Side-chain replacements in an antibody Fv directed at a WGR domain

The starting design was an antibody Fv modelled with loops from both its heavy chain (HC) and its light chain (LC) against a WGR domain-containing protein from Pseudomonadota.

Target sequence: MVARARWETVQRWYEAELVRDLLGDWVLMRRWGSKTSRQHGELSHLVAGEAEGRQFIERINLVRLRRKPAYWRVY

Starting design: VH: QVQLVQSGAEVKKPGASVKVSCKASGYTSDWDYINWVRQAPGQGLEWMGDIAPGSGYTQYDKKFQGRVTMTRDTSISTAYMELSRLRSDDTAVYYCARDGGRSDGDESLDVWGQGTTVTVSS VL: DIQMTQSPSFLSASVGDRVTITCRASQGIFFSLAWYQQKPEKAPKRLIYASTYLDSGVPSRFSGSGSGTEFTLTISSLQPEDFATYYCQQHLEVPLTFGQGTKLEIK

Predicted structure:
Amino acid sequence: MVARARWETVQRWYEAELVRDLLGDWVLMRRWGSKTSRQHGELSHLVAGEAEGRQFIERINLVRLRRKPAYWRVY
Amino acid sequence: QVQLVQSGAEVKKPGASVKVSCKASGYTSDWDYINWVRQAPGQGLEWMGDIAPGSGYTQYDKKFQGRVTMTRDTSISTAYMELSRLRSDDTAVYYCARDGGRSDGDESLDVWGQGTTVTVSS
Amino acid sequence: DIQMTQSPSFLSASVGDRVTITCRASQGIFFSLAWYQQKPEKAPKRLIYASTYLDSGVPSRFSGSGSGTEFTLTISSLQPEDFATYYCQQHLEVPLTFGQGTKLEIK
């Protein structure tokens, strides 16, 4: 694991994690869900490198802050 | 399992207002923005705005700011879009749509209403 | 705002052909792109989201690719029921914006 971030509301959570997998590929993983039910989802994306992965995490941060109700960043 | 059912076709004169309803049947989460998208005859898709059913917070495309009002009544799982000061170029099919039930990372639109034709003619 | 441009606007092809439709974003949207199919007098139907994820029930002849600013929708072997207009849509940020559409006719 190279980088990670987490955002929350009272009822929801959202995580992004940048890893280098066993094949040496850069993978951006996103997970999200409810704090009060079993509802969750996940998506994975190949990215060109560490810099692109970190740029996407920062863009996710802007998107999460603009949700209504807004997420706050935990880490 | 979620369906969006819209109100019927409307014929209006220029200067009037129209209010289209969009009733969700089945499960609707307070995180599912209801989006409104219109399509003029022979034209492409145009996003108008959205509303968060829980909070009632709205976001409008600037093209419609000042003429569009989006509301909801959570007790009957219904969203509304009202467009005022209608012009002939507001003639279009108006769709409500939502984003995948829970696509926090993806606000694409997987459930669409059947559309409501609004005709504005003098 | 993020502008989405599709090419071509109009495409005519035969059953069995491989068809590719291109979508460009005016700024990087990473992989936050969806593809929709719309048949006459019907609501749009989502085919693909997040650039490459195929919706349930969508035939495997449909595929999506791309990231950043350049994206493609591919139909590997065109079928008669694929006659429709196709739209891309960025879903990174509001206002949500659509490409102008590609009308696909089957000869």

Residues are numbered sequentially along each chain, not by an antibody convention, and those without an HC or LC label belong to the target. All structures and changes in binding were predicted by computation, and none was measured in the laboratory.

The Fv sat on a surface rich in arginine. In CDR-H3, HC D104 formed salt bridges with target R12 and R67, HC D106 with R30, and HC E107 with R67, while HC R102 made a backbone hydrogen bond to W32. HC W31, HC Y33 and HC Y57 lay along the target loop from R67 to P69. LC F30 rested on the helix bearing F56 and R59, with LC L92 and LC E93 also meeting R59, and LC F31 and LC Y53 covered the strand around L43 and H45. Each new design was compared with its parent, the best design up to that point.

Design 1. Judged against the parent, the HC R102→H + LC F31→T variant had a looser predicted hold on the target. In CDR-H3, histidine lay against target W32 but lacked the arginine's backbone hydrogen bond and its contact with Q39. In CDR-L1, the small threonine still touched target H45 but no longer reached F56. Either loss could have been responsible, and neither replacement was kept.

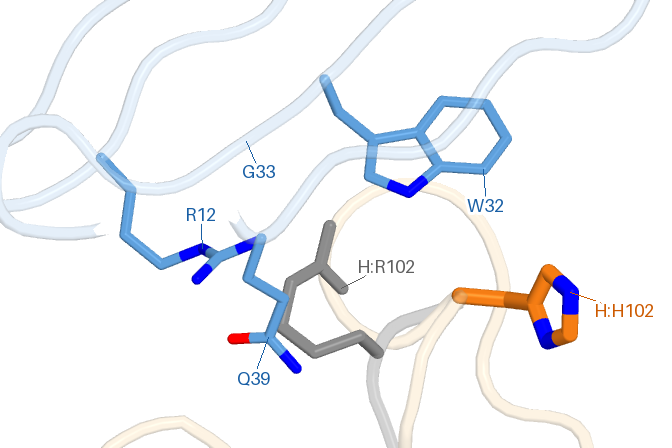
HC R102→H near target R12, W32, G33 and Q39, with the old side chain in gray, the new one in orange and target residues in blue. The close-ups each come from a single predicted structure, whose polar contacts are dashed; the description keeps to bonds found in a majority of the models.

Design 2. When HC R102→I was put into the binder, predicted affinity rose. Isoleucine preserved the backbone hydrogen bond to target W32 and gave up the contact with Q39. Elsewhere, HC Y57 gained contact with target P69, and HC Q59 with K68. An aliphatic side chain may have suited this basic surface better than another positive charge did. This design became the parent.

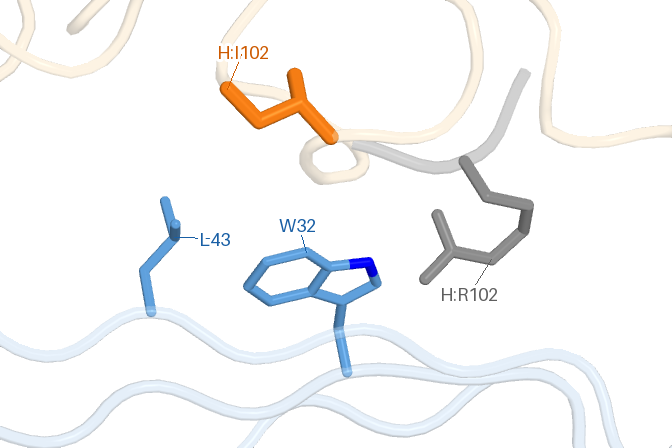
HC R102→I near target W32 and L43, with the old binder laid onto the new pose.

Design 3. In the presence of LC A50→N, modelled binding appeared diminished. The CDR-L2 alanine had only grazed target L43 and H45, whereas asparagine pressed against both and hydrogen-bonded to R30. The added contacts did not explain the decline, although stripping water from an amide can cost more than a hydrogen bond repays. Alanine was retained.

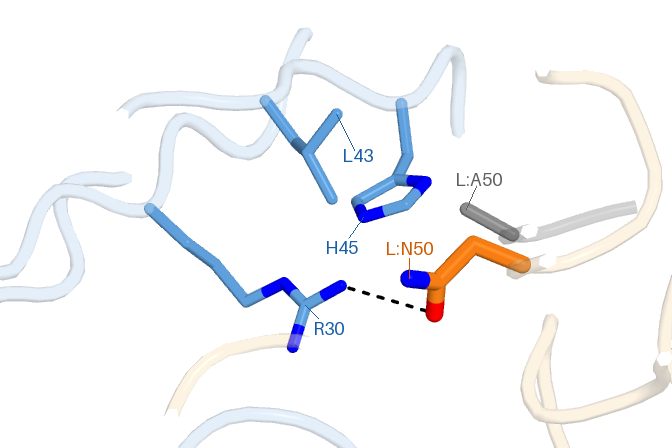
LC A50→N near target R30, L43 and H45.

Design 4. With HC I102→D + HC D106→R, the predicted interaction was undermined. The pose shifted, and HC D102 left target W32 to form salt bridges with R64 and R67. HC R106 lost the aspartate's bridge to target R30 and merely brushed L43, while HC E107 parted from R67. Reversing a charge that had faced an arginine was plausibly costly, but its effect could not be separated from that of the other replacement. Both were dropped.

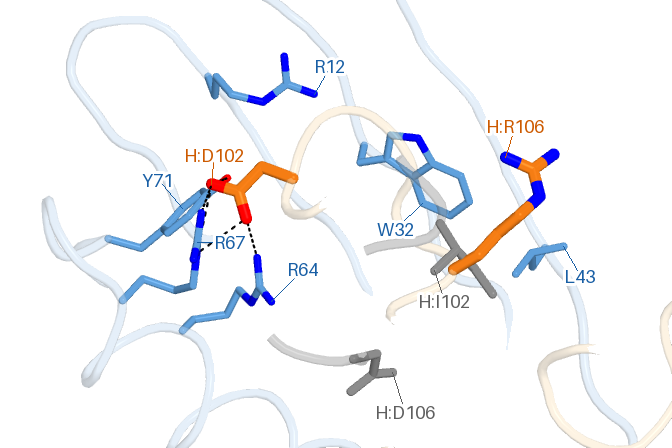
HC I102→D + HC D106→R near target R12, W32, L43, R64, R67 and Y71, with the old binder laid onto the new pose.

Design 5. The HC I102→V form was predicted to grip the target about as tightly as the parent. In a shifted pose, valine lay against target R12 and made its backbone hydrogen bond there instead of to W32. HC G105 gained a backbone bond to target Y14, HC E107 exchanged R67 for R64, and the contacts gained in design 2 disappeared. Gains and losses apparently balanced, and isoleucine stayed.

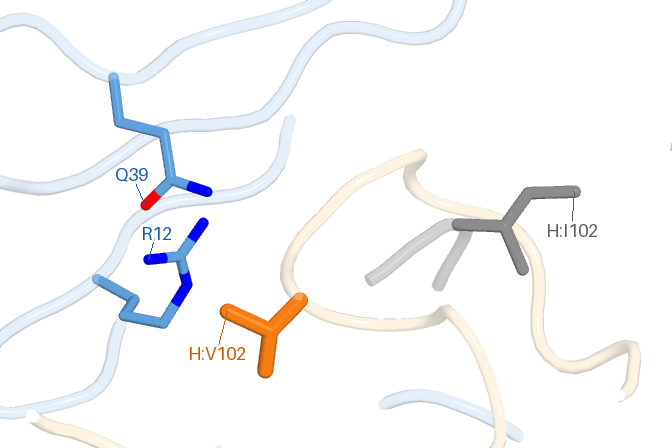
HC I102→V near target R12 and Q39, with the old binder laid onto the new pose.

Design 6. Compared with the parent, the HC W31→Y variant had a computed hold that was neither clearly firmer nor looser. The CDR-H1 tryptophan had touched target R12, S34 and Q39. As the pose moved, tyrosine kept R12, reached P69, hydrogen-bonded to T9 and made a backbone bond to R67. The contacts gained in design 2 were again lost, perhaps offsetting the new bonds. The parent was unchanged.

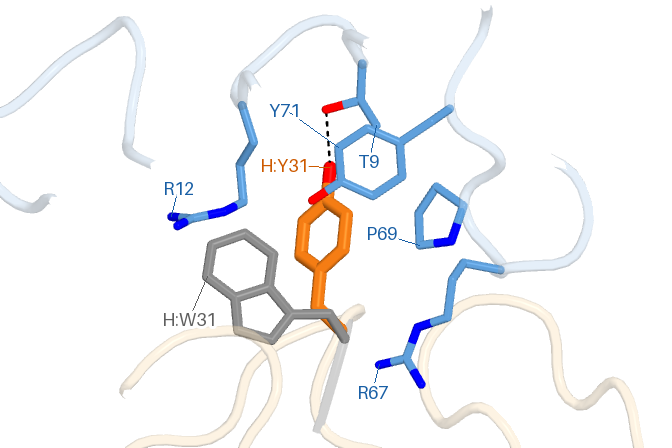
HC W31→Y near target T9, R12, R67, P69 and Y71, with the old binder laid onto the new pose.

Design 7. When HC G105→Y was introduced, predicted affinity fell. The CDR-H3 glycine had made scant contact, whereas tyrosine nestled among target R12, Y14, R64, R67 and Y71 and added hydrogen bonds. These contacts did not account for the result. The loop may have depended on backbone angles that glycine adopts most easily. Glycine was kept.

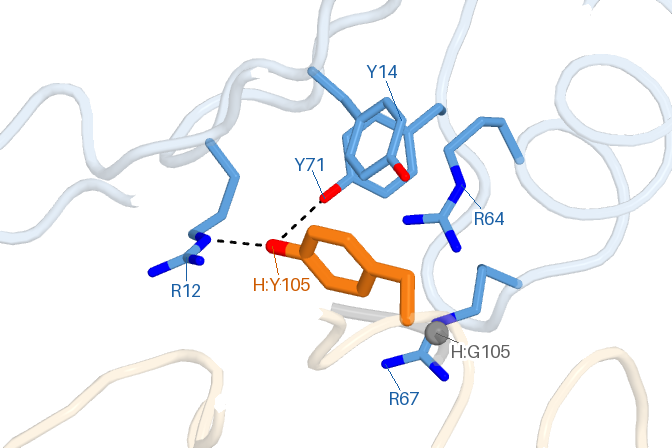
HC G105→Y near target R12, Y14, R64, R67 and Y71.

Design 8. In the presence of HC I102→T, computed binding appeared diminished. Threonine lost the backbone hydrogen bond to target W32 and only skimmed W32 and L43. Because the similarly shaped valine had been tolerated, the polar hydroxyl was a likelier cause than the smaller size. Isoleucine remained.

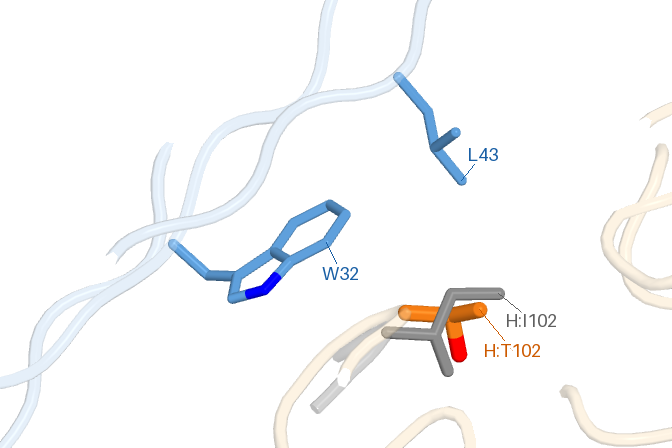
HC I102→T near target W32 and L43.

Design 9. Owing to HC D104→I, the modelled interaction was undermined. The aspartate had formed salt bridges with target R12 and R67, a hydrogen bond to Y71 and a backbone bond to R64. Isoleucine offered only nonpolar contact with Y14 and Y71, apparently a poor exchange for that polar network, and was not adopted.

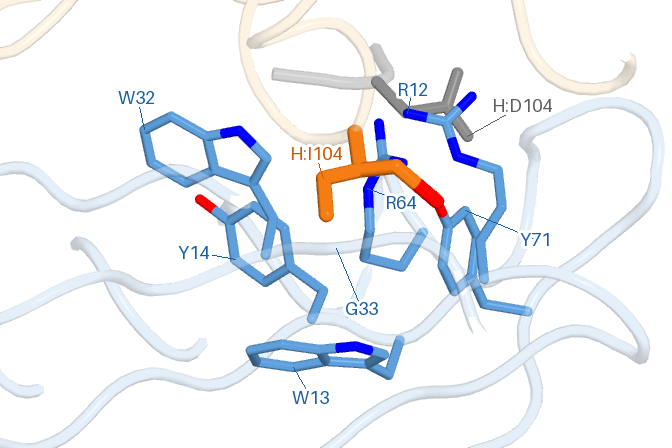
HC D104→I near target R12, W13, Y14, W32, G33, R64 and Y71.

Design 10. The HC D104→W form was expected to grip the target less tightly. Tryptophan lay against target W32 and Q39 and reproduced none of the aspartate's polar bonds. Together with design 9, this suggested that hydrophobic bulk could not stand in for the carboxylate in this pose. Aspartate was retained.

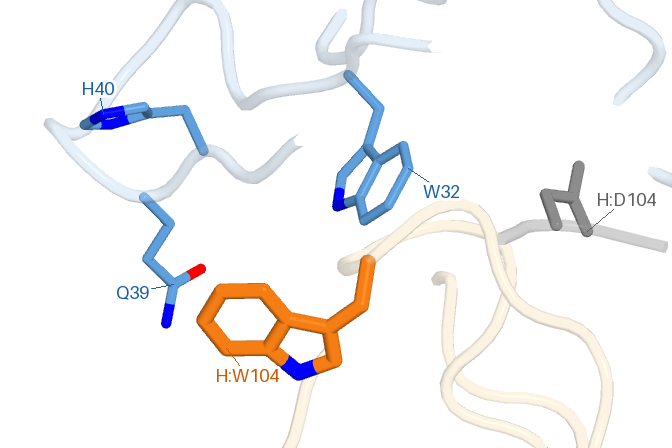
HC D104→W near target W32, Q39 and H40, with the old binder laid onto the new pose.

Design 11. Judged against the parent, the HC S55→D + LC F31→Y variant had a looser predicted hold. The CDR-H2 serine had lightly touched target P69, and the aspartate found no stable partner. LC Y31 kept target H45 and F56 but traded contact with V47 for a hydrogen bond to the backbone of L46. HC Y57 also lost target P69, and HC Q59 lost K68. Neither replacement was tested alone, and both were discarded.

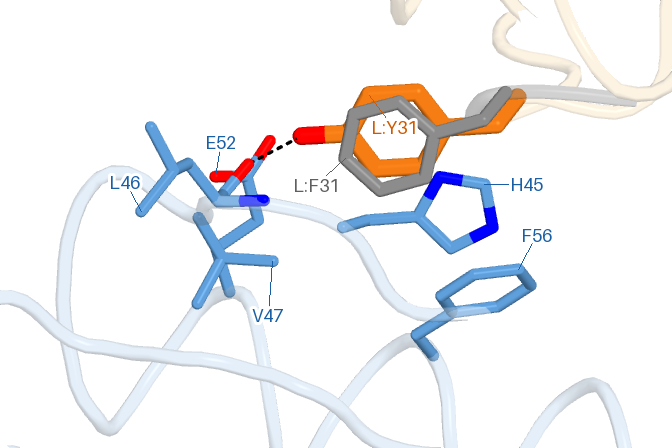
LC F31→Y near target H45, L46, V47, E52 and F56.

Design 12. When HC Y57→D + LC V94→L was put into the binder, predicted affinity rose. In CDR-H2, aspartate gave up target P69 but stayed against K68, where its charge may have helped even without a salt bridge. In CDR-L3, leucine settled against target R67, which the shorter valine had scarcely reached. Either or both could have supplied the gain, and both passed into the new parent.

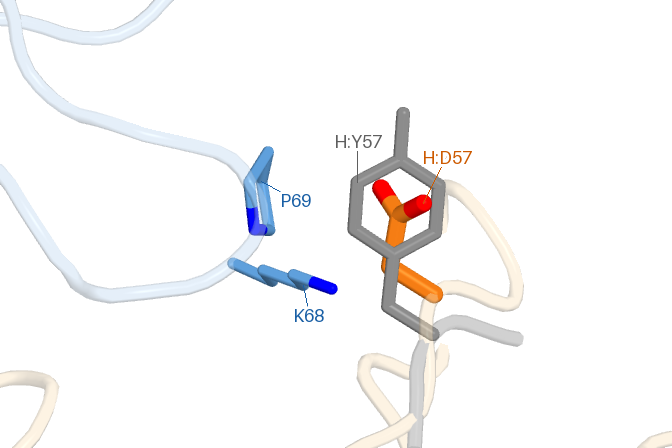
HC Y57→D near target K68 and P69.

Design 13. In the presence of HC Y33→E, modelled binding appeared enhanced. The CDR-H1 tyrosine had rested on target R12, R67 and P69 and hydrogen-bonded to the backbone of K68. Glutamate preserved that bond and added salt bridges to R67 and K68. The pose shifted, with HC D50 switching its bridge from target R67 to K68 and HC G105 gaining a backbone bond to Y14. A better charge match with the basic loop probably explained the gain, and this design became the parent.

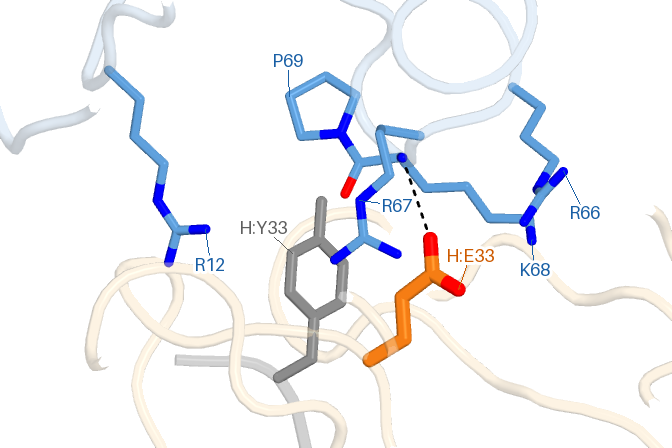
HC Y33→E near target R12, R66, R67, K68 and P69.

Design 14. Owing to LC L92→Y, the predicted interaction was severely undermined. Both side chains lay against target R59, but the backbone hydrogen bond at this CDR-L3 position moved from R66 to R59. The larger ring may have unseated the loop from the helix, although so modest a change in contacts did not fully explain so large a loss. Leucine was kept.

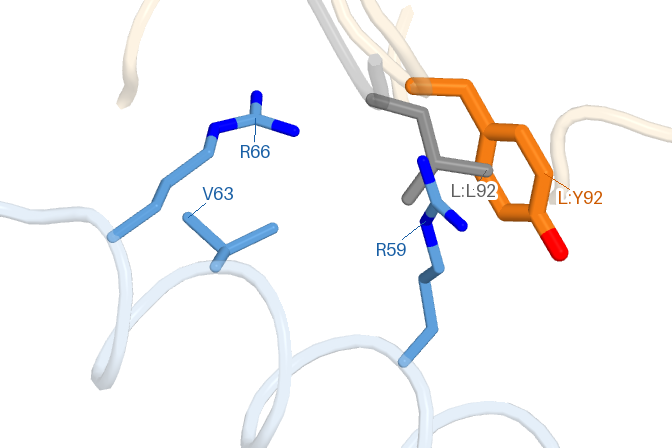
LC L92→Y near target R59, V63 and R66.

Design 15. The HC D104→S + LC L94→I form was predicted to grip the target about as tightly as the parent. In the parent's pose, HC D104 no longer made its earlier salt bridges and only grazed target W32 and L43, as did serine. LC I94 met target R66, just as the leucine by then did. Elsewhere, HC E33 lost its bridge to target K68, while HC D30 and HC E107 gained bridges to R12 and R67, respectively, perhaps in compensation. Neither replacement was carried forward.

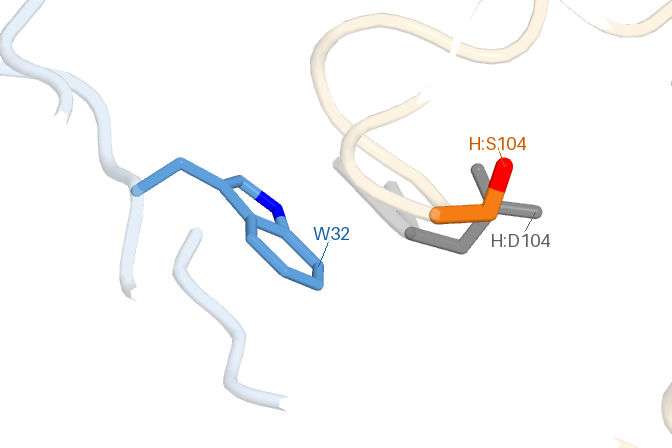
HC D104→S near target W32.

The best design overall was design 13, which carried HC Y33→E + HC Y57→D + HC R102→I + LC V94→L. Its interface was modelled with confidence, and its predicted binding was far better than that of the starting design.

Final design: VH: QVQLVQSGAEVKKPGASVKVSCKASGYTSDWDEINWVRQAPGQGLEWMGDIAPGSGDTQYDKKFQGRVTMTRDTSISTAYMELSRLRSDDTAVYYCARDGGISDGDESLDVWGQGTTVTVSS VL: DIQMTQSPSFLSASVGDRVTITCRASQGIFFSLAWYQQKPEKAPKRLIYASTYLDSGVPSRFSGSGSGTEFTLTISSLQPEDFATYYCQQHLELPLTFGQGTKLEIK

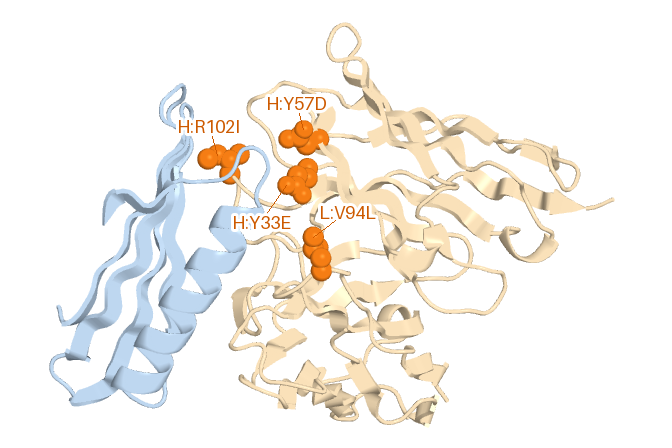
The final complex, with the target in pale blue, the binder in pale orange and the side chains that differ from the start as orange spheres.

For this target, the predictions favored acidic side chains placed directly against basic ones. HC E33, HC D50, HC D57 and HC D99 gathered around target R67 and K68, while HC D32 paired with R12, HC E107 with R64, and LC E93 with R59. They also favored an aliphatic residue at HC position 102, with isoleucine and valine both ahead of threonine, and glycine over tyrosine at HC position 105. The light chain supplied much of the nonpolar contact, through the rings of LC F30, LC F31 and LC Y53 on the target's helix and strand, and through LC L92 and LC L94 against R59 and R66.

The predictions argued most strongly against tyrosine at LC position 92, and also against asparagine at LC position 50 and large hydrophobic replacements for HC D104 while it was salt-bridged. Reversing the charge of HC D106 and replacing LC F31 were suspect, though tested only in combination. Extra contacts alone were an unreliable guide, and what a position needed appeared to depend on the pose in which it met the target.